The starting design was an antibody Fv set against a HicB-like antitoxin domain-containing protein from Macrococcus.

Target sequence: MERLHTNILYTADVHKENGRYWANFVEIPEAFSEADTKEALYENLIEALDVHILSLIDLGEDYPKPLNNAEDEVKGDFYMTIPMSLDRIIHSKSPKYDRRNVTIPHYLNKLAKERNIEVSKVLREALEKELLHN

Starting design: VH: EVQLQQSGPELVKPGASVKISCKASGYTFIFYFMNWVKQSHGKSLEWIGDINPLQGFTSYNQKFKARATLTVDKSSSTAYMELRSLTSEDSAVYYCVKILTELHFFSGMDVWGTGTTVTVSS VL: DIVMTQSPASLAVSLGQRATISCRASKSVELHGYNLLHWYQQKPGQPPKLLIYLASNLESGVPVRFSGSGSGTDFTLNIHPVEEEDVATYYCQHKSRFSATFGSGTKLEIK

Predicted structure:
Amino acid sequence: MERLHTNILYTADVHKENGRYWANFVEIPEAFSEADTKEALYENLIEALDVHILSLIDLGEDYPKPLNNAEDEVKGDFYMTIPMSLDRIIHSKSPKYDRRNVTIPHYLNKLAKERNIEVSKVLREALEKELLHN
Amino acid sequence: EVQLQQSGPELVKPGASVKISCKASGYTFIFYFMNWVKQSHGKSLEWIGDINPLQGFTSYNQKFKARATLTVDKSSSTAYMELRSLTSEDSAVYYCVKILTELHFFSGMDVWGTGTTVTVSS
Amino acid sequence: DIVMTQSPASLAVSLGQRATISCRASKSVELHGYNLLHWYQQKPGQPPKLLIYLASNLESGVPVRFSGSGSGTDFTLNIHPVEEEDVATYYCQHKSRFSATFGSGTKLEIK
Repeated sequence: MERLHTNILYTADVHKENGRYWANFVEIPEAFSEADTKEALYENLIEALDVHILSLIDLGEDYPKPLNNAEDEVKGDFYMTIPMSLDRIIHSKSPKYDRRNVTIPHYLNKLAKERNIEVSKVLREALEKELLHN
Repeated sequence: EVQLQQSGPELVKPGASVKISCKASGYTFIFYFMNWVKQSHGKSLEWIGDINPLQGFTSYNQKFKARATLTVDKSSSTAYMELRSLTSEDSAVYYCVKILTELHFFSGMDVWGTGTTVTVSS
Repeated sequence: DIVMTQSPASLAVSLGQRATISCRASKSVELHGYNLLHWYQQKPGQPPKLLIYLASNLESGVPVRFSGSGSGTDFTLNIHPVEEEDVATYYCQHKSRFSATFGSGTKLEIK
């Protein structure tokens, strides 16, 4: 069972040009960002990685997994290790919703109503746990 | 097939602005920078700048930085270049251009748009 | 900030002969083992077409009679043998992340 909350570490190949920074990922060259400082670059790279992987998921495509020793493929001035979390990506998503008729045991339905359980949320979280792993 | 379809010719007066569109198709728009290039009569090619469609970051040639604005509309896969305070020196063909390879930030410009002729008449 | 100086401005070559076009950068265009220098062909009424990227790599669909060489500041485009369809203007270009500069172009004609 894949761990939804596990950080997966990708390697950014970082270049310095005229006092500014740009980078793309060794594992995902199309994912790139830039900034005036290393600190801003780190945050911008997290966002770029998240959006890129979300776009691949939305297209129904597999996303690249981290390479062992990806830092050895760095061609720029230095590398950064950037975390990706499926949990973070899923919580940032604004999905389209479909309706699906389901059958659940009467006692669970009764208890869920008594406890004011958001049944759609519980179902979504359970499906995400089953379907989204690295 | 990758295509960059640009808006039609523009005839404008000095001091006016122009906004050129570039509709992209055949690839995932947000994964690649869009570049803009000016070609003046007599063969000069000048890079105006580029835009990262994913996060909206832009870079400009200093010559154009005060007068040019690059934007994108991700939902329609369309890039825009606005050039303000036009003079007769701005009469040219303007191209949108993308780089297809994974090293695209410093690789060659391999897909060129159809071109937009701008004529600034006094 | 890099100035690209291209020579000659025009060139007339007999069919079947060699055309040699030079491009010089005001400072090195090398970045981490790559020469960030590209060559384009532009025929009348058409947008430019990429021929060679990173100094020496032939773009897909470009005939092998085109070749690029050089490093650092001095680069050369060779066309051998020259054919009638090669009548065009040729441009070199430096591109980094935050800047790009084109050469002034070389017009190739057949004698």

All structures and outcomes described here came from computer prediction, and none was measured in a laboratory. Residues are numbered sequentially along each chain, rather than by an antibody numbering scheme. Binder residues are marked heavy or light, and all others belong to the target.

The Fv lay across a helix and the neighbouring strands. On the helix, heavy Phe31 rested against His52, Ser55 and Leu56, and heavy Leu54 against Ala48 and Val51. Heavy Gln55 hydrogen-bonded to Ser33, Glu47 and the backbone of Asn44. Heavy Phe33, Phe105 and Phe106 shared the job of covering the target's Trp22 and Phe32. Light CDR3 hydrogen-bonded to Glu17 and formed a salt bridge with Glu34, while light CDR1 reached the loop at Lys75. Each design was built on the best one so far, called the template, and compared with it.

## Design 1: heavy 105 and light 32

With heavy F105Y/light H32Y, predicted binding came out far weaker than for the template. Heavy Phe105 had packed against Trp22 and Phe32, and light His32 had lain along Lys75 and Gly76, hydrogen-bonding to the Lys75 backbone. The variant could not be placed reliably on the target. A hydroxyl may have been costly to bury in the aromatic patch, or losing the imidazole may have broken the hold on the loop, but the two effects could not be separated. Neither swap was kept.

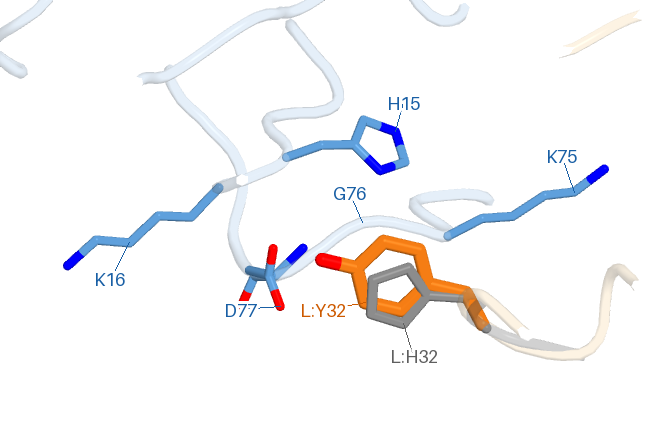
Light H32Y, laid onto the earlier pose near the target's His15, Lys75 and Gly76, with the old side chain gray, the new one orange and target residues blue. These views use one predicted model apiece and draw its polar contacts as dashes; only those that persist from model to model count as bonds in the text.

## Design 2: heavy 31

With heavy F31Y, the binder was predicted to hold the target much less firmly. The phenylalanine had sat against His52, Ser55 and Leu56, whereas the tyrosine variant found no dependable binding position. Only a hydroxyl had been added, which suggests that the ring's tip had no room or no suitable partner for a polar group. The phenylalanine stayed.

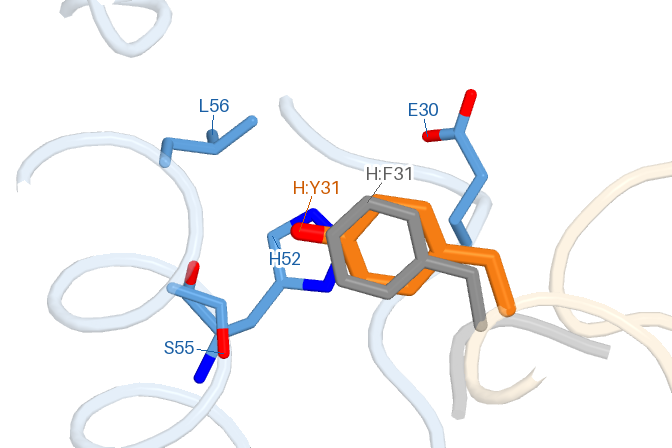
Heavy F31Y, laid onto the earlier pose beside the target's Glu30, His52, Ser55 and Leu56.

## Design 3: heavy 32

Carrying heavy Y32N, the binder was improved in predicted binding over the template. The tyrosine had only grazed the target's Glu30 and Phe32, and the asparagine made no consistent contact, so the contacts did not explain the gain. Removing a bulky, little-used ring may have let CDR1 settle more comfortably. This design became the template.

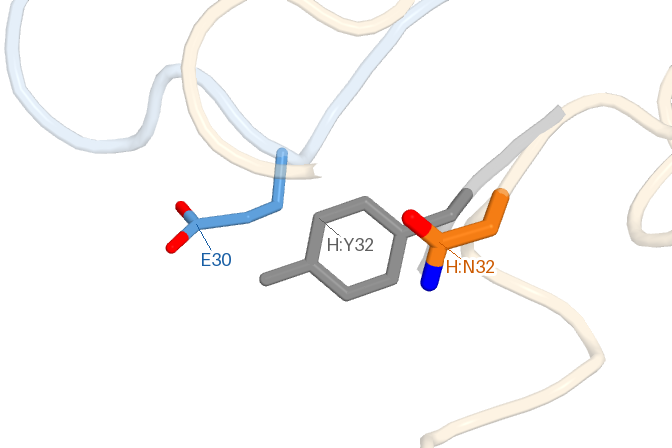
Heavy Y32N near the target's Glu30.

## Design 4: heavy 31 and light 34

Variant heavy F31A/light Y34W behaved in the model as a compromised binder. The alanine gave up the ring's packing on His52 and Ser55 and merely brushed Glu30 and Phe32. The light-chain tryptophan leaned on Lys75 as the tyrosine had, and light Phe98 picked up contact with Tyr21. Lost cover on the helix was the likelier cause, though neither swap was tested alone. Both were dropped.

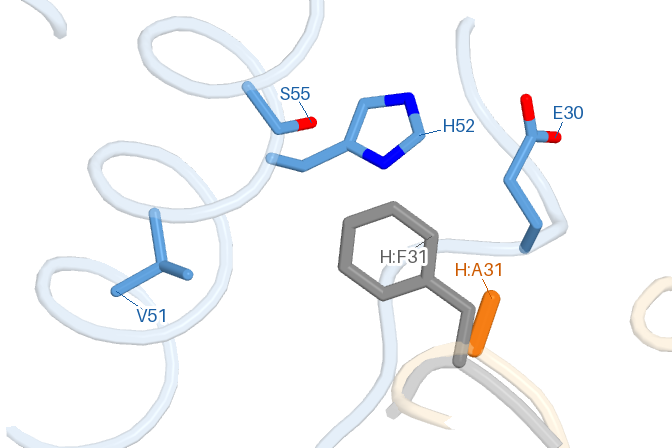
Heavy F31A with the target's Glu30, Val51, His52 and Ser55.

## Design 5: heavy 58

After heavy T58I, computed binding remained comparable to the template's. The threonine had been at the fringe of Arg20, and the isoleucine had no lasting target contact. Light Phe98 also lost its packing on Glu34, at no evident cost. Added hydrophobicity apparently had nothing to bury against here, and the swap was not kept.

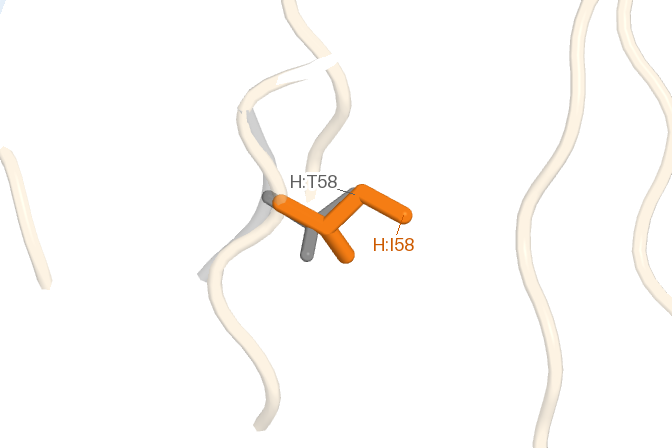
Heavy T58I, with no target residue close enough to be drawn.

## Design 6: heavy 101

The heavy T101I variant showed essentially unchanged predicted binding. This CDR3 position went from skimming Glu30 to skimming Pro29. Isoleucine offered more nonpolar surface than threonine, but in this setting it seemed too loosely placed to use it. The template stayed as it was.

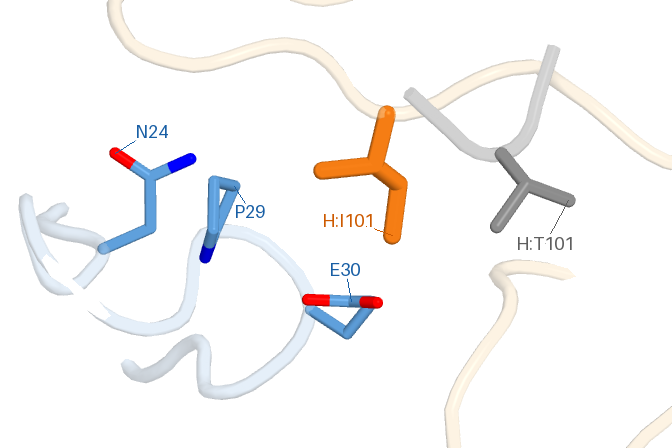
Heavy T101I near the target's Asn24, Pro29 and Glu30.

## Design 7: heavy 54 and 101

With heavy L54A/T101I, modelled binding came out stronger than for the template. Heavy Leu54 had packed on Ala48 and Val51, while the alanine only just reached Val51 and His52. This time heavy Ile101 settled against Glu30 and Phe32. Backbone hydrogen bonds appeared between heavy Ile30 and His52 and from heavy Asn52 to the target's Phe32, and heavy Phe31 gained packing on Leu56. Heavy Gln55 lost its bond to Glu47.

Since T101I alone had been neutral, the gain needed L54A, either by itself or in concert with the isoleucine. The leucine may have propped the heavy chain away from the helix, so that trimming it allowed a closer fit nearby. Both swaps entered the template.

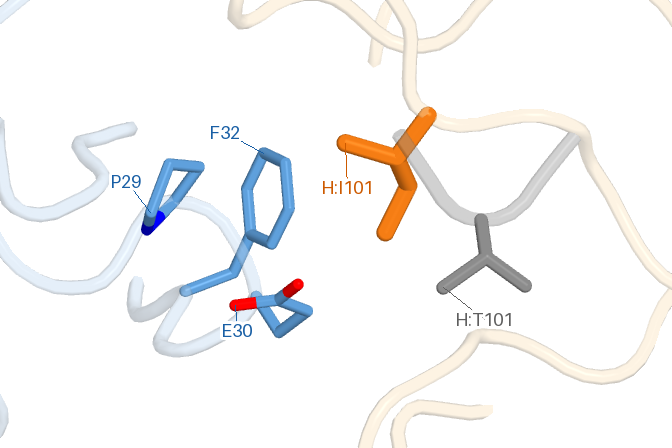
Heavy T101I with the target's Pro29, Glu30 and Phe32.

## Design 8: heavy 101 and light 96

With heavy I101F/light S96N, the binder was expected to hold the target less firmly. The new ring kept contact with Phe32 but traded Glu30 for Trp22 and Asn24. Light Asn96 failed to reproduce the serine's hydrogen bond to Glu17, and the light Phe98 backbone lost its bond to that glutamate too. A longer side chain may have upset the close fit around the carboxylate, although the ring could also have contributed. Neither swap was retained.

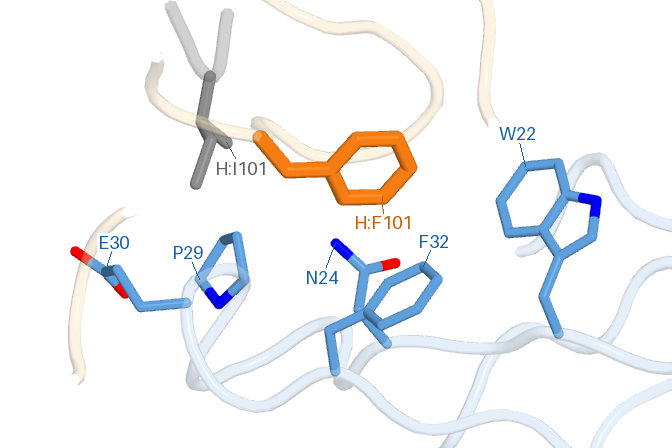
Heavy I101F among the target's Trp22, Asn24, Pro29, Glu30 and Phe32.

## Design 9: heavy 55

Carrying heavy Q55N, the binder was severely impaired in predicted binding. The glutamine had spanned strand and helix, bonding to Ser33 and the Asn44 backbone while packing on Glu47 and Ala48. The asparagine, one methylene shorter, bonded to Ser33 and Glu34, both on the strand. The pose shifted: heavy Phe57 met Arg20, heavy Ile30 lost its bond to His52, and heavy Phe31 left Glu30 and Leu56. The amide apparently needed its full reach to tie the binder to the helix, and the glutamine stayed.

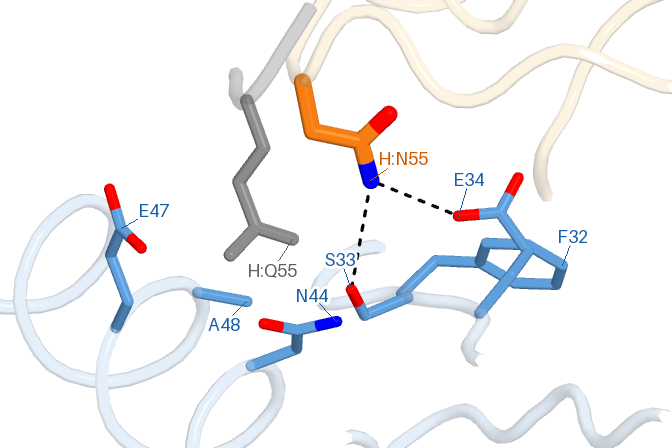
Heavy Q55N with the target's Ser33, Glu34, Asn44, Glu47 and Ala48.

## Design 10: heavy 106 and light 99

Variant heavy F106Y/light S99T behaved as a poorer binder in the prediction. Heavy Phe106 had packed on Trp22 and Phe32, but the tyrosine left that patch and made only glancing contact with Lys75. Light position 99 stayed marginal to Glu17. Light His32 lost its bond to the Lys75 backbone, while light Phe98 gained contact with Tyr21. The larger, more polar ring was plausibly a poor match for the aromatic patch, though the pairing left this unproven. Both swaps were discarded.

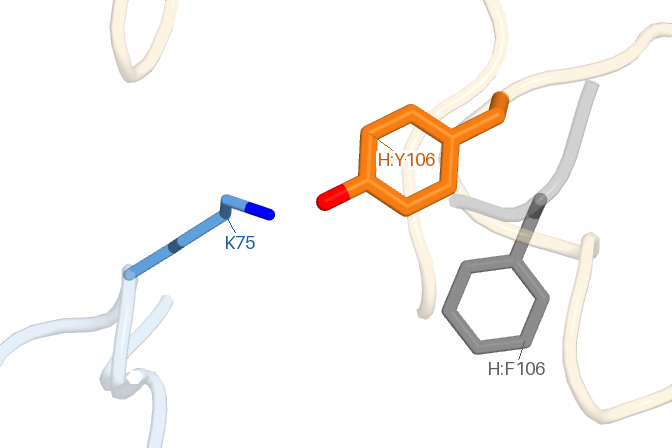
Heavy F106Y near the target's Lys75, with the old binder laid onto the new pose.

## Design 11: heavy 30 and light 98

After heavy I30V/light F98Y, predicted binding deteriorated. Heavy Ile30 had packed on Val51 and Ser55 and bonded through its backbone to His52, whereas the shorter valine kept only a faint touch on Ser55. Light Tyr98 still covered Glu17, Arg20 and Trp22 and gained a hydrogen bond to the Tyr21 backbone, but lost the backbone bond to Glu17 and the packing on Glu34. Either swap could have done the damage, and the new bond evidently did not make up for it. The template was unchanged.

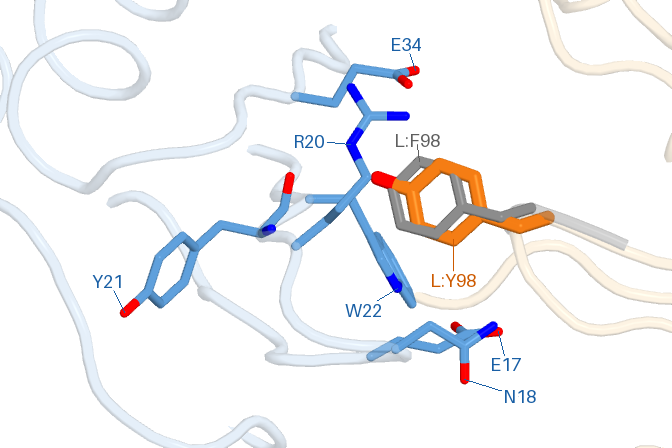
Light F98Y with the target's Glu17, Arg20, Tyr21, Trp22 and Glu34.

## Design 12: light 97 and 98

The light R97W/F98V variant showed sharply reduced predicted binding. Light Arg97 had supplied the salt bridge to Glu34 and packed on Trp22. Light Phe98 had covered Glu17, Arg20, Trp22 and Glu34, and both backbones had bonded to Glu17. With the charge and the phenyl ring removed together, no trustworthy pose emerged. This acidic and aromatic surface probably depended on at least one of them, and both original residues stayed.

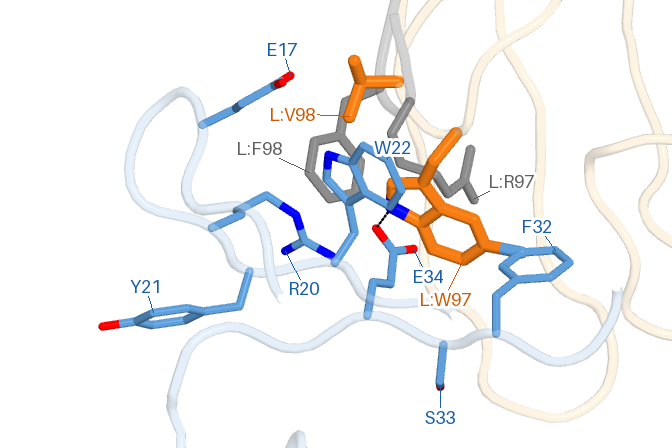
Light R97W/F98V near the target's Glu17, Arg20, Trp22 and Glu34.

## Design 13: heavy 31 and 57

With heavy F31I/F57L, computed binding came out weaker than for the template. Heavy Ile31 kept Glu30 but lost His52 and Leu56, and heavy Leu57 kept Glu34 but lost Asn44. Heavy Ile30 also lost its bond to His52, and heavy Ile101 came away from Glu30 and Phe32. A restored bond from heavy Gln55 to Glu47 and contact between light Phe98 and Tyr21 did not compensate. Both aliphatic side chains seemed to lack the reach of the rings, though their shares of the loss were unknown. Neither was kept.

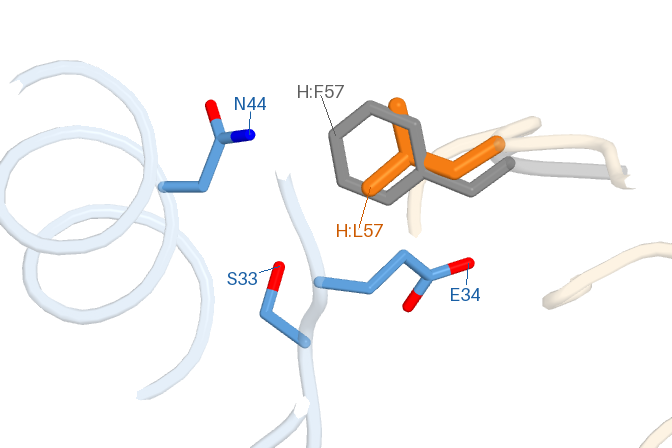
Heavy F57L with the target's Ser33, Glu34 and Asn44.

## Design 14: heavy 28 and 106

With heavy T28K/F106V, the binder was predicted to hold the target more firmly. Heavy Thr28 had hardly reached Ser55 and Leu59. The lysine laid its hydrocarbon stem on Leu56 and Leu59 and formed a salt bridge with Glu61, suiting a nonpolar patch with an acidic edge. Heavy Val106 kept Phe32 but gave up Trp22, and light His32 lost its packing on Gly76. The lysine offered the most visible explanation, but the smaller valine may also have helped. Both swaps were carried forward.

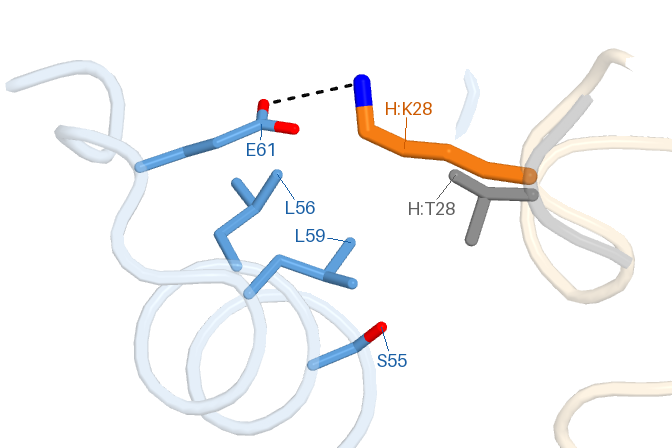
Heavy T28K with the target's Ser55, Leu56, Leu59 and Glu61.

## The resulting design

Design 14 was the best overall, with a confidently modelled interface and far better predicted binding than the start. It carried heavy T28K/Y32N/L54A/T101I/F106V and an unchanged light chain. Its heavy CDR3 also engaged Asn24 through the Glu102 backbone, Val26 and Pro29 through Leu103, and Asp13, Val74 and Lys75 through His104.

Final design: VH: EVQLQQSGPELVKPGASVKISCKASGYKFIFNFMNWVKQSHGKSLEWIGDINPAQGFTSYNQKFKARATLTVDKSSSTAYMELRSLTSEDSAVYYCVKILIELHFVSGMDVWGTGTTVTVSS VL: DIVMTQSPASLAVSLGQRATISCRASKSVELHGYNLLHWYQQKPGQPPKLLIYLASNLESGVPVRFSGSGSGTDFTLNIHPVEEEDVATYYCQHKSRFSATFGSGTKLEIK

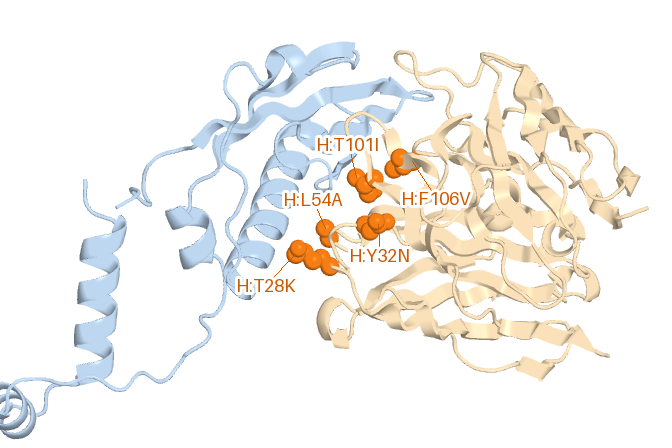
The whole final complex, with the target pale blue, the binder pale orange and side chains that differ from the start shown as orange spheres.

## What this target wants

Along the helix from Val51 to Leu59, the predictions favored close nonpolar packing from isoleucine at heavy 30 and phenylalanine at heavy 31, with lysine at heavy 28 reaching Glu61. They favored glutamine at heavy 55 to bridge Ser33 and Asn44, with phenylalanine beside it at heavy 57. Small residues at heavy 32 and 54 went with better predicted binding, as did isoleucine and valine at heavy 101 and 106 around the target's Phe32. On the strands, the favored set was light Ser96, Arg97 and Phe98, providing hydrogen bonds to Glu17, a positive charge for Glu34 and cover for Trp22.

The clearest things to avoid were a hydroxyl on heavy Phe31 and a shorter amide at heavy 55. Every design that turned an interface phenylalanine into tyrosine fared worse in the model, as did the one replacing light Arg97 and Phe98 together. Most of these preferences rested on paired swaps, so they are less certain than those at heavy 31, 32 and 55, where single swaps changed the predicted outcome.